# Reshaping a minibinder against signal peptidase I

The starting design was a 68-residue minibinder against a Streptosporangiaceae signal peptidase I. All structures and binding outcomes described here were predicted by computer, and none was measured in an experiment.

Target: MIRQRLTLLALALMLAPTTGCGLAGMALGRSTFTVTSEAMEPTIKKDSRVSARRTDDGYVPSLGDIIIYRAPREWSSTTSDGTYVSRVIGVPGARVKCCDAQGRLEVDGKPLDEPYLAELPASHLSFEVYVPRDRLWIMSDNRDVALDSRAHRGDAGNGTIGVADVAGVVDDVANS

Starting design: MKKKNNEPQLFGIDIEQALKVLPKLGKQADEDADNPEEKIQILEFAAKILKHVIKQYKEEQEEEEEEA

The two are predicted to dock like this:
């Protein structure tokens, strides 16, 4: 159960109805977003709202986090830098490979169990990458319809994004 | 409450992004793939992206027709 703490914006996590969520959420280090993409299905349905903890002072990488990030400029074709959602598969220092004989990703040589996937293989595009310090390898849950790290291996970051590019971590999904 | 607000959106693939990425995937297949199998995988991935963008565009056209 979400609990009322204080109405002071700096000191308390405020449990608010969705009607006031935007302002109170920002004051309590949270933001609400509308997901306009199928890329995270079935985990997040298109047109759903998600709530995220902001990472203004730094994101601490954790495998499996669903993150909100600003894509590198070379990933976008518009001057309006977009904000996107994907899952962290490789944290700094990880080696990520697609795929083992059963079609699973390997992270540091160990098969990754990905129950959110509709089917194997985890990716039809093979790869093996090392994730540098302060970088992340990200993949969307809808593996065949997403422009994620796999699509950008030819770019300056070799498909990785910066930990500093993470704006939030999703922890609540309000399917529409 | 129903509001015309500035709630931020989390975007997916659009035509502009696809048009920027697809040629890069083609170049990757041509220059960086180590064998024919890898080249095919890259090209098939690019084809799936294009197919998805076409599907999204068709859905957008259907929505516009319903609003007209």
């Amino acid at each position: 159960m979400i609990r009322q703490r204080l109405t002071l914006l700096a000191l308390a996590l405020m449990l608010a109805p969705t009607t006031g969520c935007g302002l109170a959420g920002m004051a309590l280090g949270r933001s609400t977003f509308t997901v306009t993409s199928e890329a995270m299905e079935p985990t997040i349905k298109k047109d759903s709202r998600v709530s995220a903890r902001r990472t203004d002072d730094g994101y601490v990488p954790s495998l499996g986090d669903i993150i909100i990030y600003r894509a590198p400029r070379e990933w976008s074709s518009t001057t309006s830098d977009g904000t996107y959602v994907s899952r962290v598969i490789g944290v700094p220092g990880a080696r990520v490979k697609c795929c083992d004989a059963q079609g699973r990703l390997e992270v540091d040589g160990k098969p990754l169990d990905e129950p959110y996937l509709a089917e194997l293989p985890a990716s039809h595009l093979s790869f093996e990458v090392y994730v540098p310090r302060d970088r992340l390898w990200i993949m969307s849950d809808n593996r065949d319809v997403a422009l994620d790290s796999r699509a950008h291996r030819g770019d300056a970051g070799n498909g990785t994004i910066g930990v500093a590019d993470v704006a939030g971590v999703v922890d609540d999904v309000a399917n529409s | 409450m129903k509001k015309k607000n500035n709630e931020p959106q989390l975007f997916g693939i659009d035509i502009e992004q696809a048009l920027k990425v697809l040629p890069k995937l083609g170049k990757q297949a041509d220059e960086d793939a180590d064998n024919p199998e890898e080249k095919i995988q890259i090209l098939e991935f690019a084809a799936k992206i294009l197919k998805h963008v076409i599907k999204q565009y068709k859905e957008e056209q259907e929505e516009e027709e319903e609003e007209a």

A short binder strand and its preceding loop paired with the backbone of target T34, T36 and T83, setting binder L10 among hydrophobic side chains. The first helix lay against target Y84 and L147, while the second ran from target S126 past D144 to E38. Each step changed the working design, the best one found up to that point.

## 1. F45L and K48R

In the second helix, F45 rested on target L125, R150 and A151, and K48 formed a salt bridge with target D144. With both replaced, predicted binding was far weaker, and the pair was dropped. The binder could not be placed reliably, leaving the cause unclear.

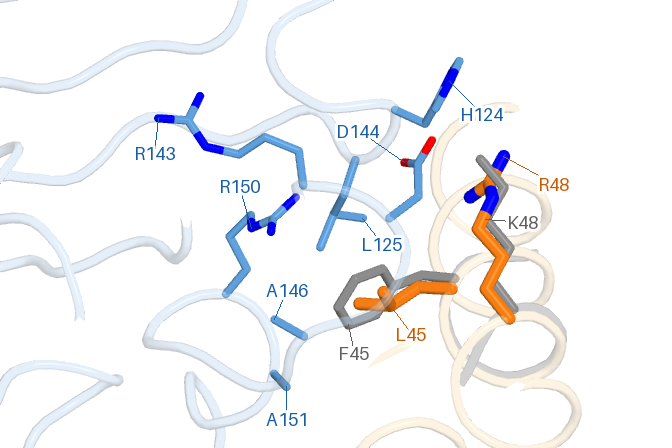
F45L and K48R near target L125, D144, R150 and A151, with old side chains gray, new ones orange and target residues blue. Only one of the repeated predictions is pictured each time, with dashes for its possible hydrogen bonds; the discussion ignores those that don't recur across predictions.

## 2. Q17E and Q41E

Q17, in the first helix, hydrogen-bonded to target Y84, and Q41, in the second, to target S126. Predicted binding hardly moved, so neither change was kept. E17 bonded to target H152 instead and E41 retained S126, suggesting an even trade.

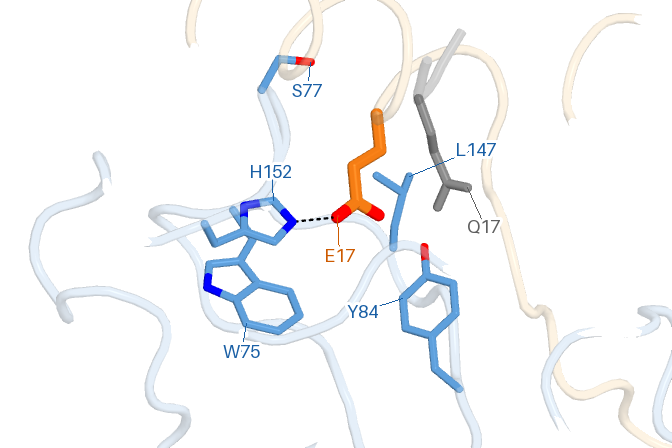
Q17E among target Y84, L147 and H152.

## 3. H52Q

H52, in the second helix, lay against target E38 and V145. Glutamine was predicted to stabilize the complex and entered the working design. Q52 only grazed target V145, which does not explain the gain. The benefit may have arisen elsewhere: binder D14 now hydrogen-bonded to target Y84, and binder Q17 switched to target H152.

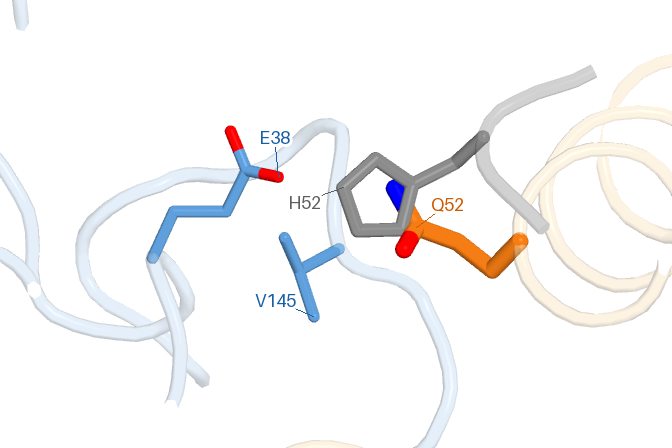
H52Q beside target E38 and V145.

## 4. F11V and Q52K

On the strand, F11 contacted target G82 and Y84 and paired with the T83 backbone; binder Q52 brushed target V145. The changes were predicted to destabilize the complex severely and were discarded. No dependable arrangement emerged, so losing the aromatic ring was only one possible cause.

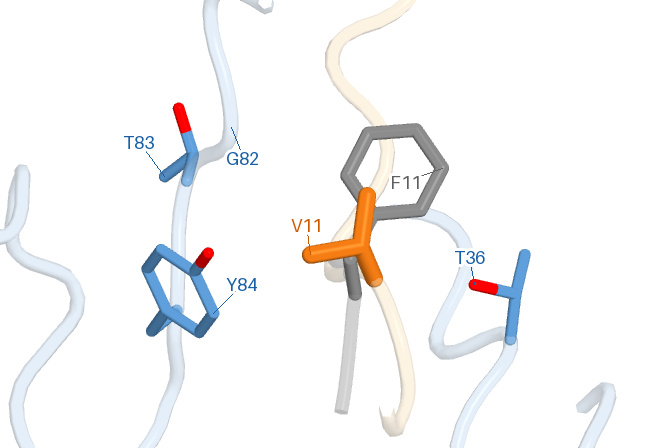
F11V near target G82, T83 and Y84.

## 5. E7D and I49V

Loop residue E7 touched target T32 and F33, hydrogen-bonded to T34 and formed a salt bridge with R49. I49, in the binder's second helix, met target A146. Predicted binding stayed level, and the working design stood. D7 had no lasting contact and V49 scarcely reached the target, so the lost interactions seemed dispensable.

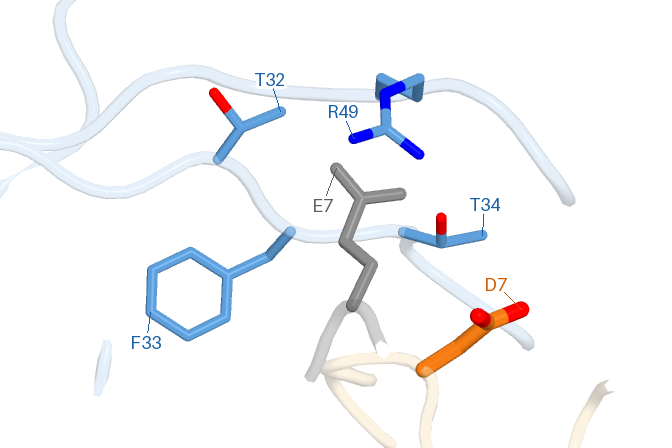
E7D beside target T32, F33, T34 and R49.

## 6. E7K and Q9I

This step reversed the charge of E7, the partner of target R49, and replaced strand residue Q9, which lay on target T36 and bonded through its backbone to T83. Predicted stability was essentially unchanged, and neither change was adopted. K7 held no steady contact and I9 only skimmed the target, again suggesting that the salt bridge mattered little.

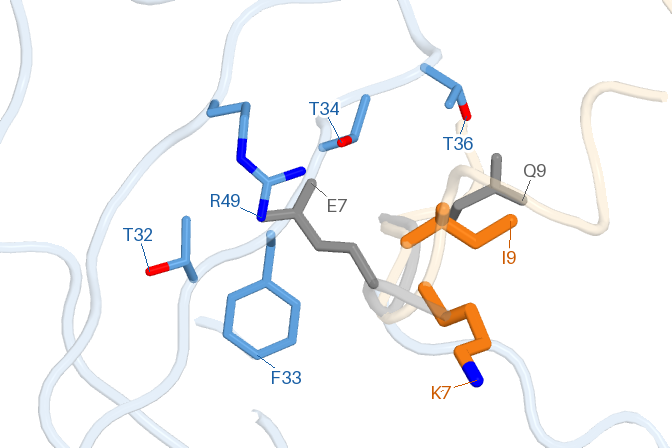
E7K and Q9I near target T34, T36 and R49.

## 7. E7K and L25F

The same reversal near target R49 came with a change at L25, a first-helix residue just reaching target A151. Predicted binding was weaker, and both were rejected. K7 again stayed free, while F25 settled against target A151. Since E7K had been tolerated alongside Q9I, the bulky ring was the likelier cause, though the contacts do not show why.

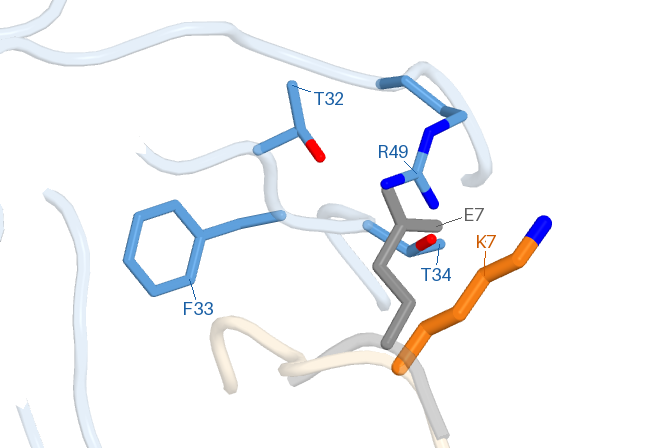
E7K with target T32, F33, T34 and R49.

## 8. I13F and Q41E

I13, in the loop after the strand, touched target L147, while Q41 hydrogen-bonded to target S126. Together the changes made predicted binding stronger, and both were carried forward. F13 spanned target V145 and L147 and bonded through its backbone to S37, whereas binder E41 kept the glutamine's bonds. Binder F11 gained backbone pairing with target V85, and binder Q52 a hydrogen bond to target E38. Fuller coverage of the hydrophobic patch may have helped, although neither change was tested alone.

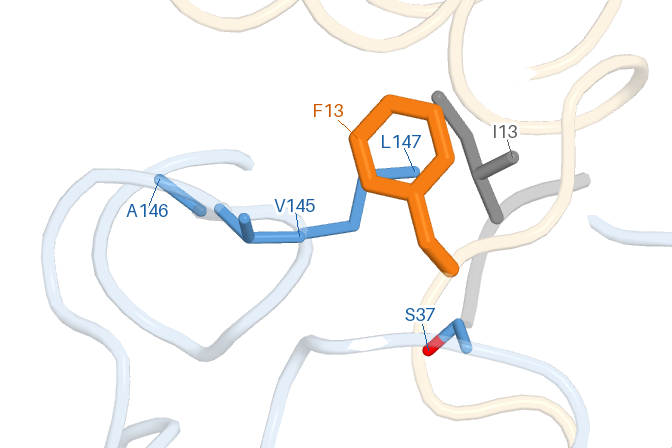
I13F near target S37, V145 and L147.

## 9. F45L

F45 now lay on target L125, A146, R150 and A151. Leucine left predicted binding much the same and was not retained. It lost target L125 but held the rest, so a smaller hydrophobic group apparently sufficed. This cast suspicion on K48R, or the combination, in step 1, though the working design had since changed.

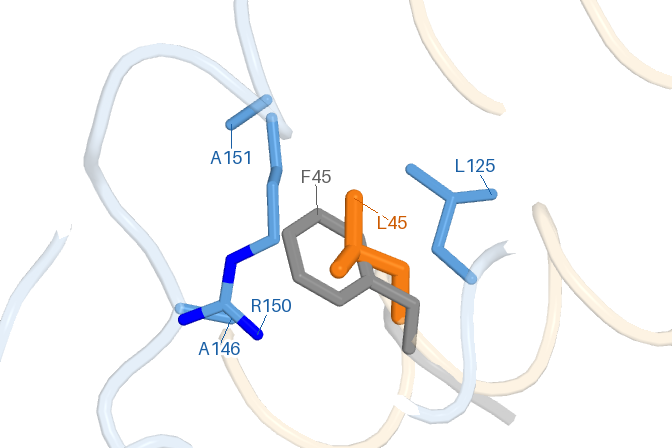
F45L among target L125, A146, R150 and A151.

## 10. E41F

E41 hydrogen-bonded to the side chain and backbone of target S126. Phenylalanine was predicted to destabilize the complex greatly, so glutamate stayed. The binder found no reliable placement, plausibly because a bulky nonpolar ring cannot supply those bonds.

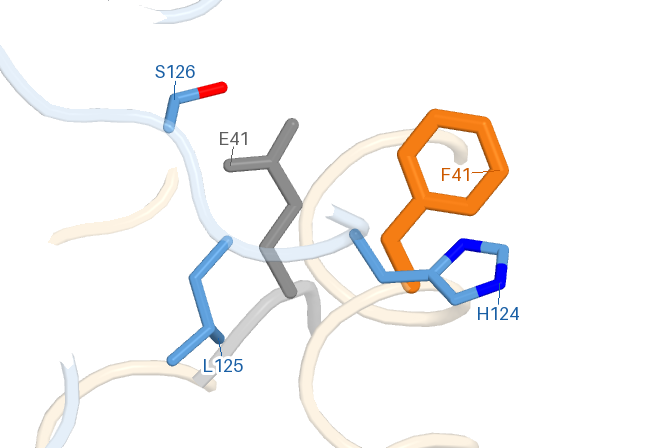
E41F beside target H124, L125 and S126.

## 11. M1K and K20D

The N-terminal M1 had no stable contact, and K20, in the first helix, leaned on target S77. Stronger predicted binding brought both changes into the working design. K1 remained free and D20 still touched target S77. Nearby, binder D14 gained a hydrogen bond to the target T79 backbone and binder E16 reached target T78. A better fit along this target loop may explain the gain, which cannot be assigned to either change.

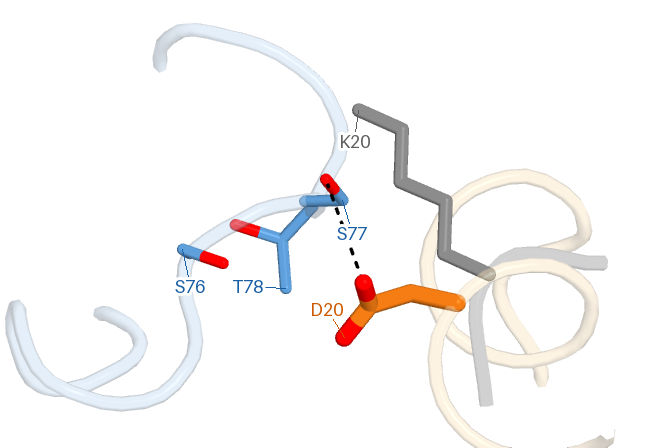
K20D beside target S76, S77 and T78.

## 12. F11Y

F11 sat against target T79, G82 and Y84. Adding a hydroxyl weakened predicted binding, and phenylalanine was kept. Y11 preserved the backbone pairing, but both it and binder D14 lost hold of target T79. The hydroxyl probably disturbed the fit against that loop.

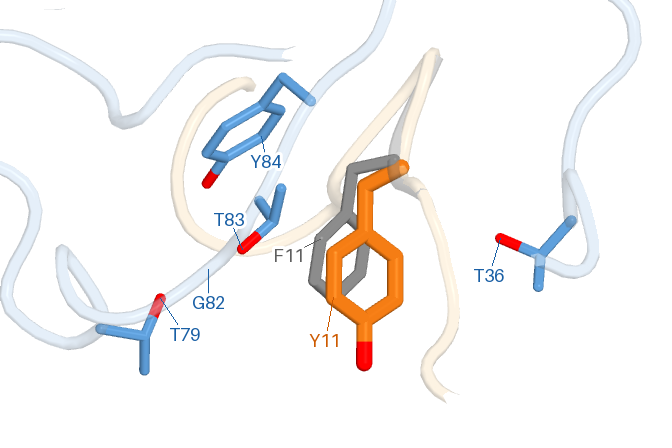
F11Y among target T79, G82 and Y84.

## 13. Q17H and E41Q

Q17 touched target T78 and hydrogen-bonded to L147 and H152, while binder E41 bonded to target S126. The pair made no appreciable difference to predicted binding and was set aside. Q41 preserved the bonds to target S126. H17 added target W75, T79 and Y84, but binder F11 and D14 lost target T79, perhaps cancelling the benefit.

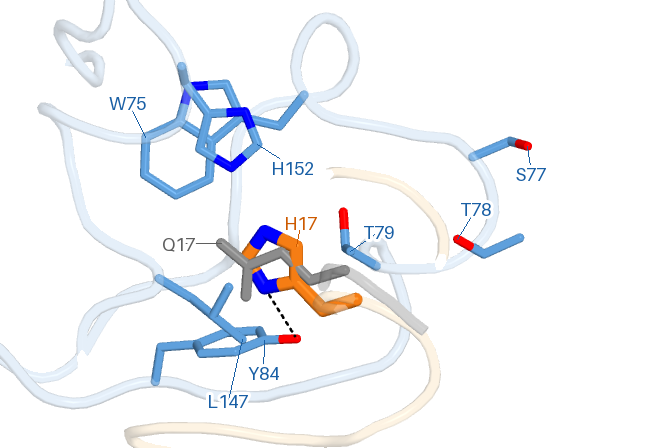
Q17H among target W75, T79, Y84, L147 and H152.

## 14. F11V and Q56D

F11 contacted target T79, G82 and Y84 and paired with T83 and V85. Q56, in the binder's second helix, grazed target S37. Predicted to destabilize the complex, these changes were dropped. V11 retained only target T83 and Y84, and D56 put a negative charge near target E38. Lost packing and repulsion could both have contributed.

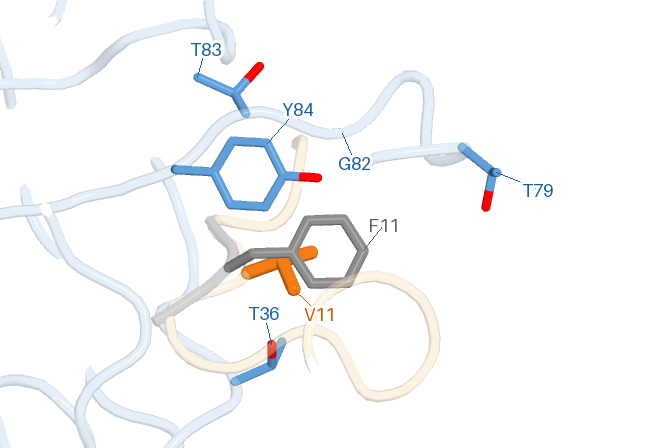
F11V with target T79, G82, T83 and Y84.

## 15. Q9R and Q52S

Q9 rested on target T36, while Q52 hydrogen-bonded to target E38 and touched V145. Predicted binding became far weaker, and the working design was retained. R9 still met target T36, but S52 lost the bond to target E38 and only brushed D144 and V145. Binder contacts with target T79 also slipped, despite new bonds nearby. Serine may have been too short, though an effect of arginine cannot be excluded.

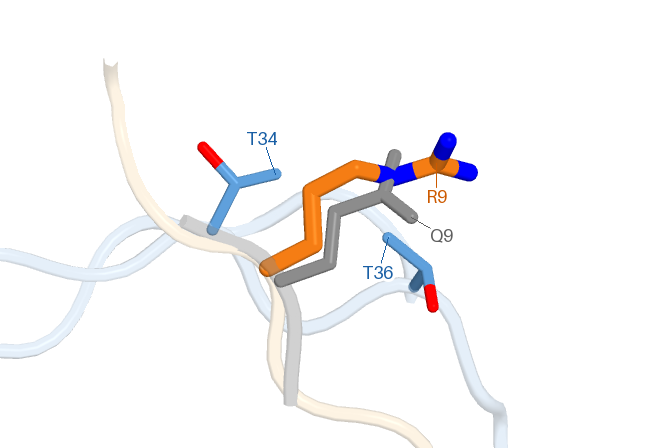
Q9R beside target T34 and T36.

## What this target wants from a binder

The best design came from step 11 and carried M1K, I13F, K20D, Q41E and H52Q. Its predicted binding was far stronger than that of the starting design, with a confidently modelled interface.

Final design: KKKKNNEPQLFGFDIEQALDVLPKLGKQADEDADNPEEKIEILEFAAKILKQVIKQYKEEQEEEEEEA

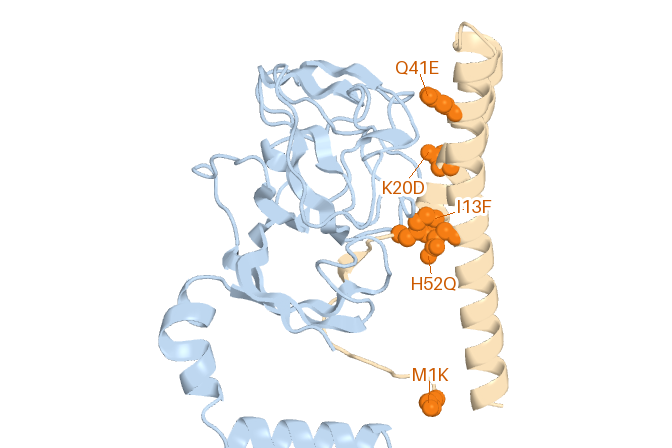
The final complex, with the target pale blue, the binder pale orange and side chains that differ from the start as orange spheres.

The predictions favor a binder strand paired with the target backbone, with hydrophobic L10 (never varied) and phenylalanine at position 11. They also favor a hydrophobic residue at 13 over target L147, and polar groups at 14 and 17 that reach target T79, Y84 and H152.

Along the second helix, they favor glutamate or glutamine at 41 for target S126, phenylalanine or leucine at 45, and glutamine at 52 near target E38. Lysine remains the safer choice at 48, opposite target D144, whereas the salt bridge from binder position 7 appears optional.

The clearest things to avoid are tyrosine at 11 and phenylalanine at 41. Valine at 11, phenylalanine at 25, lysine or serine at 52, arginine at 9 and aspartate at 56 are also suspect, but each accompanied weaker predicted binding only as part of a pair.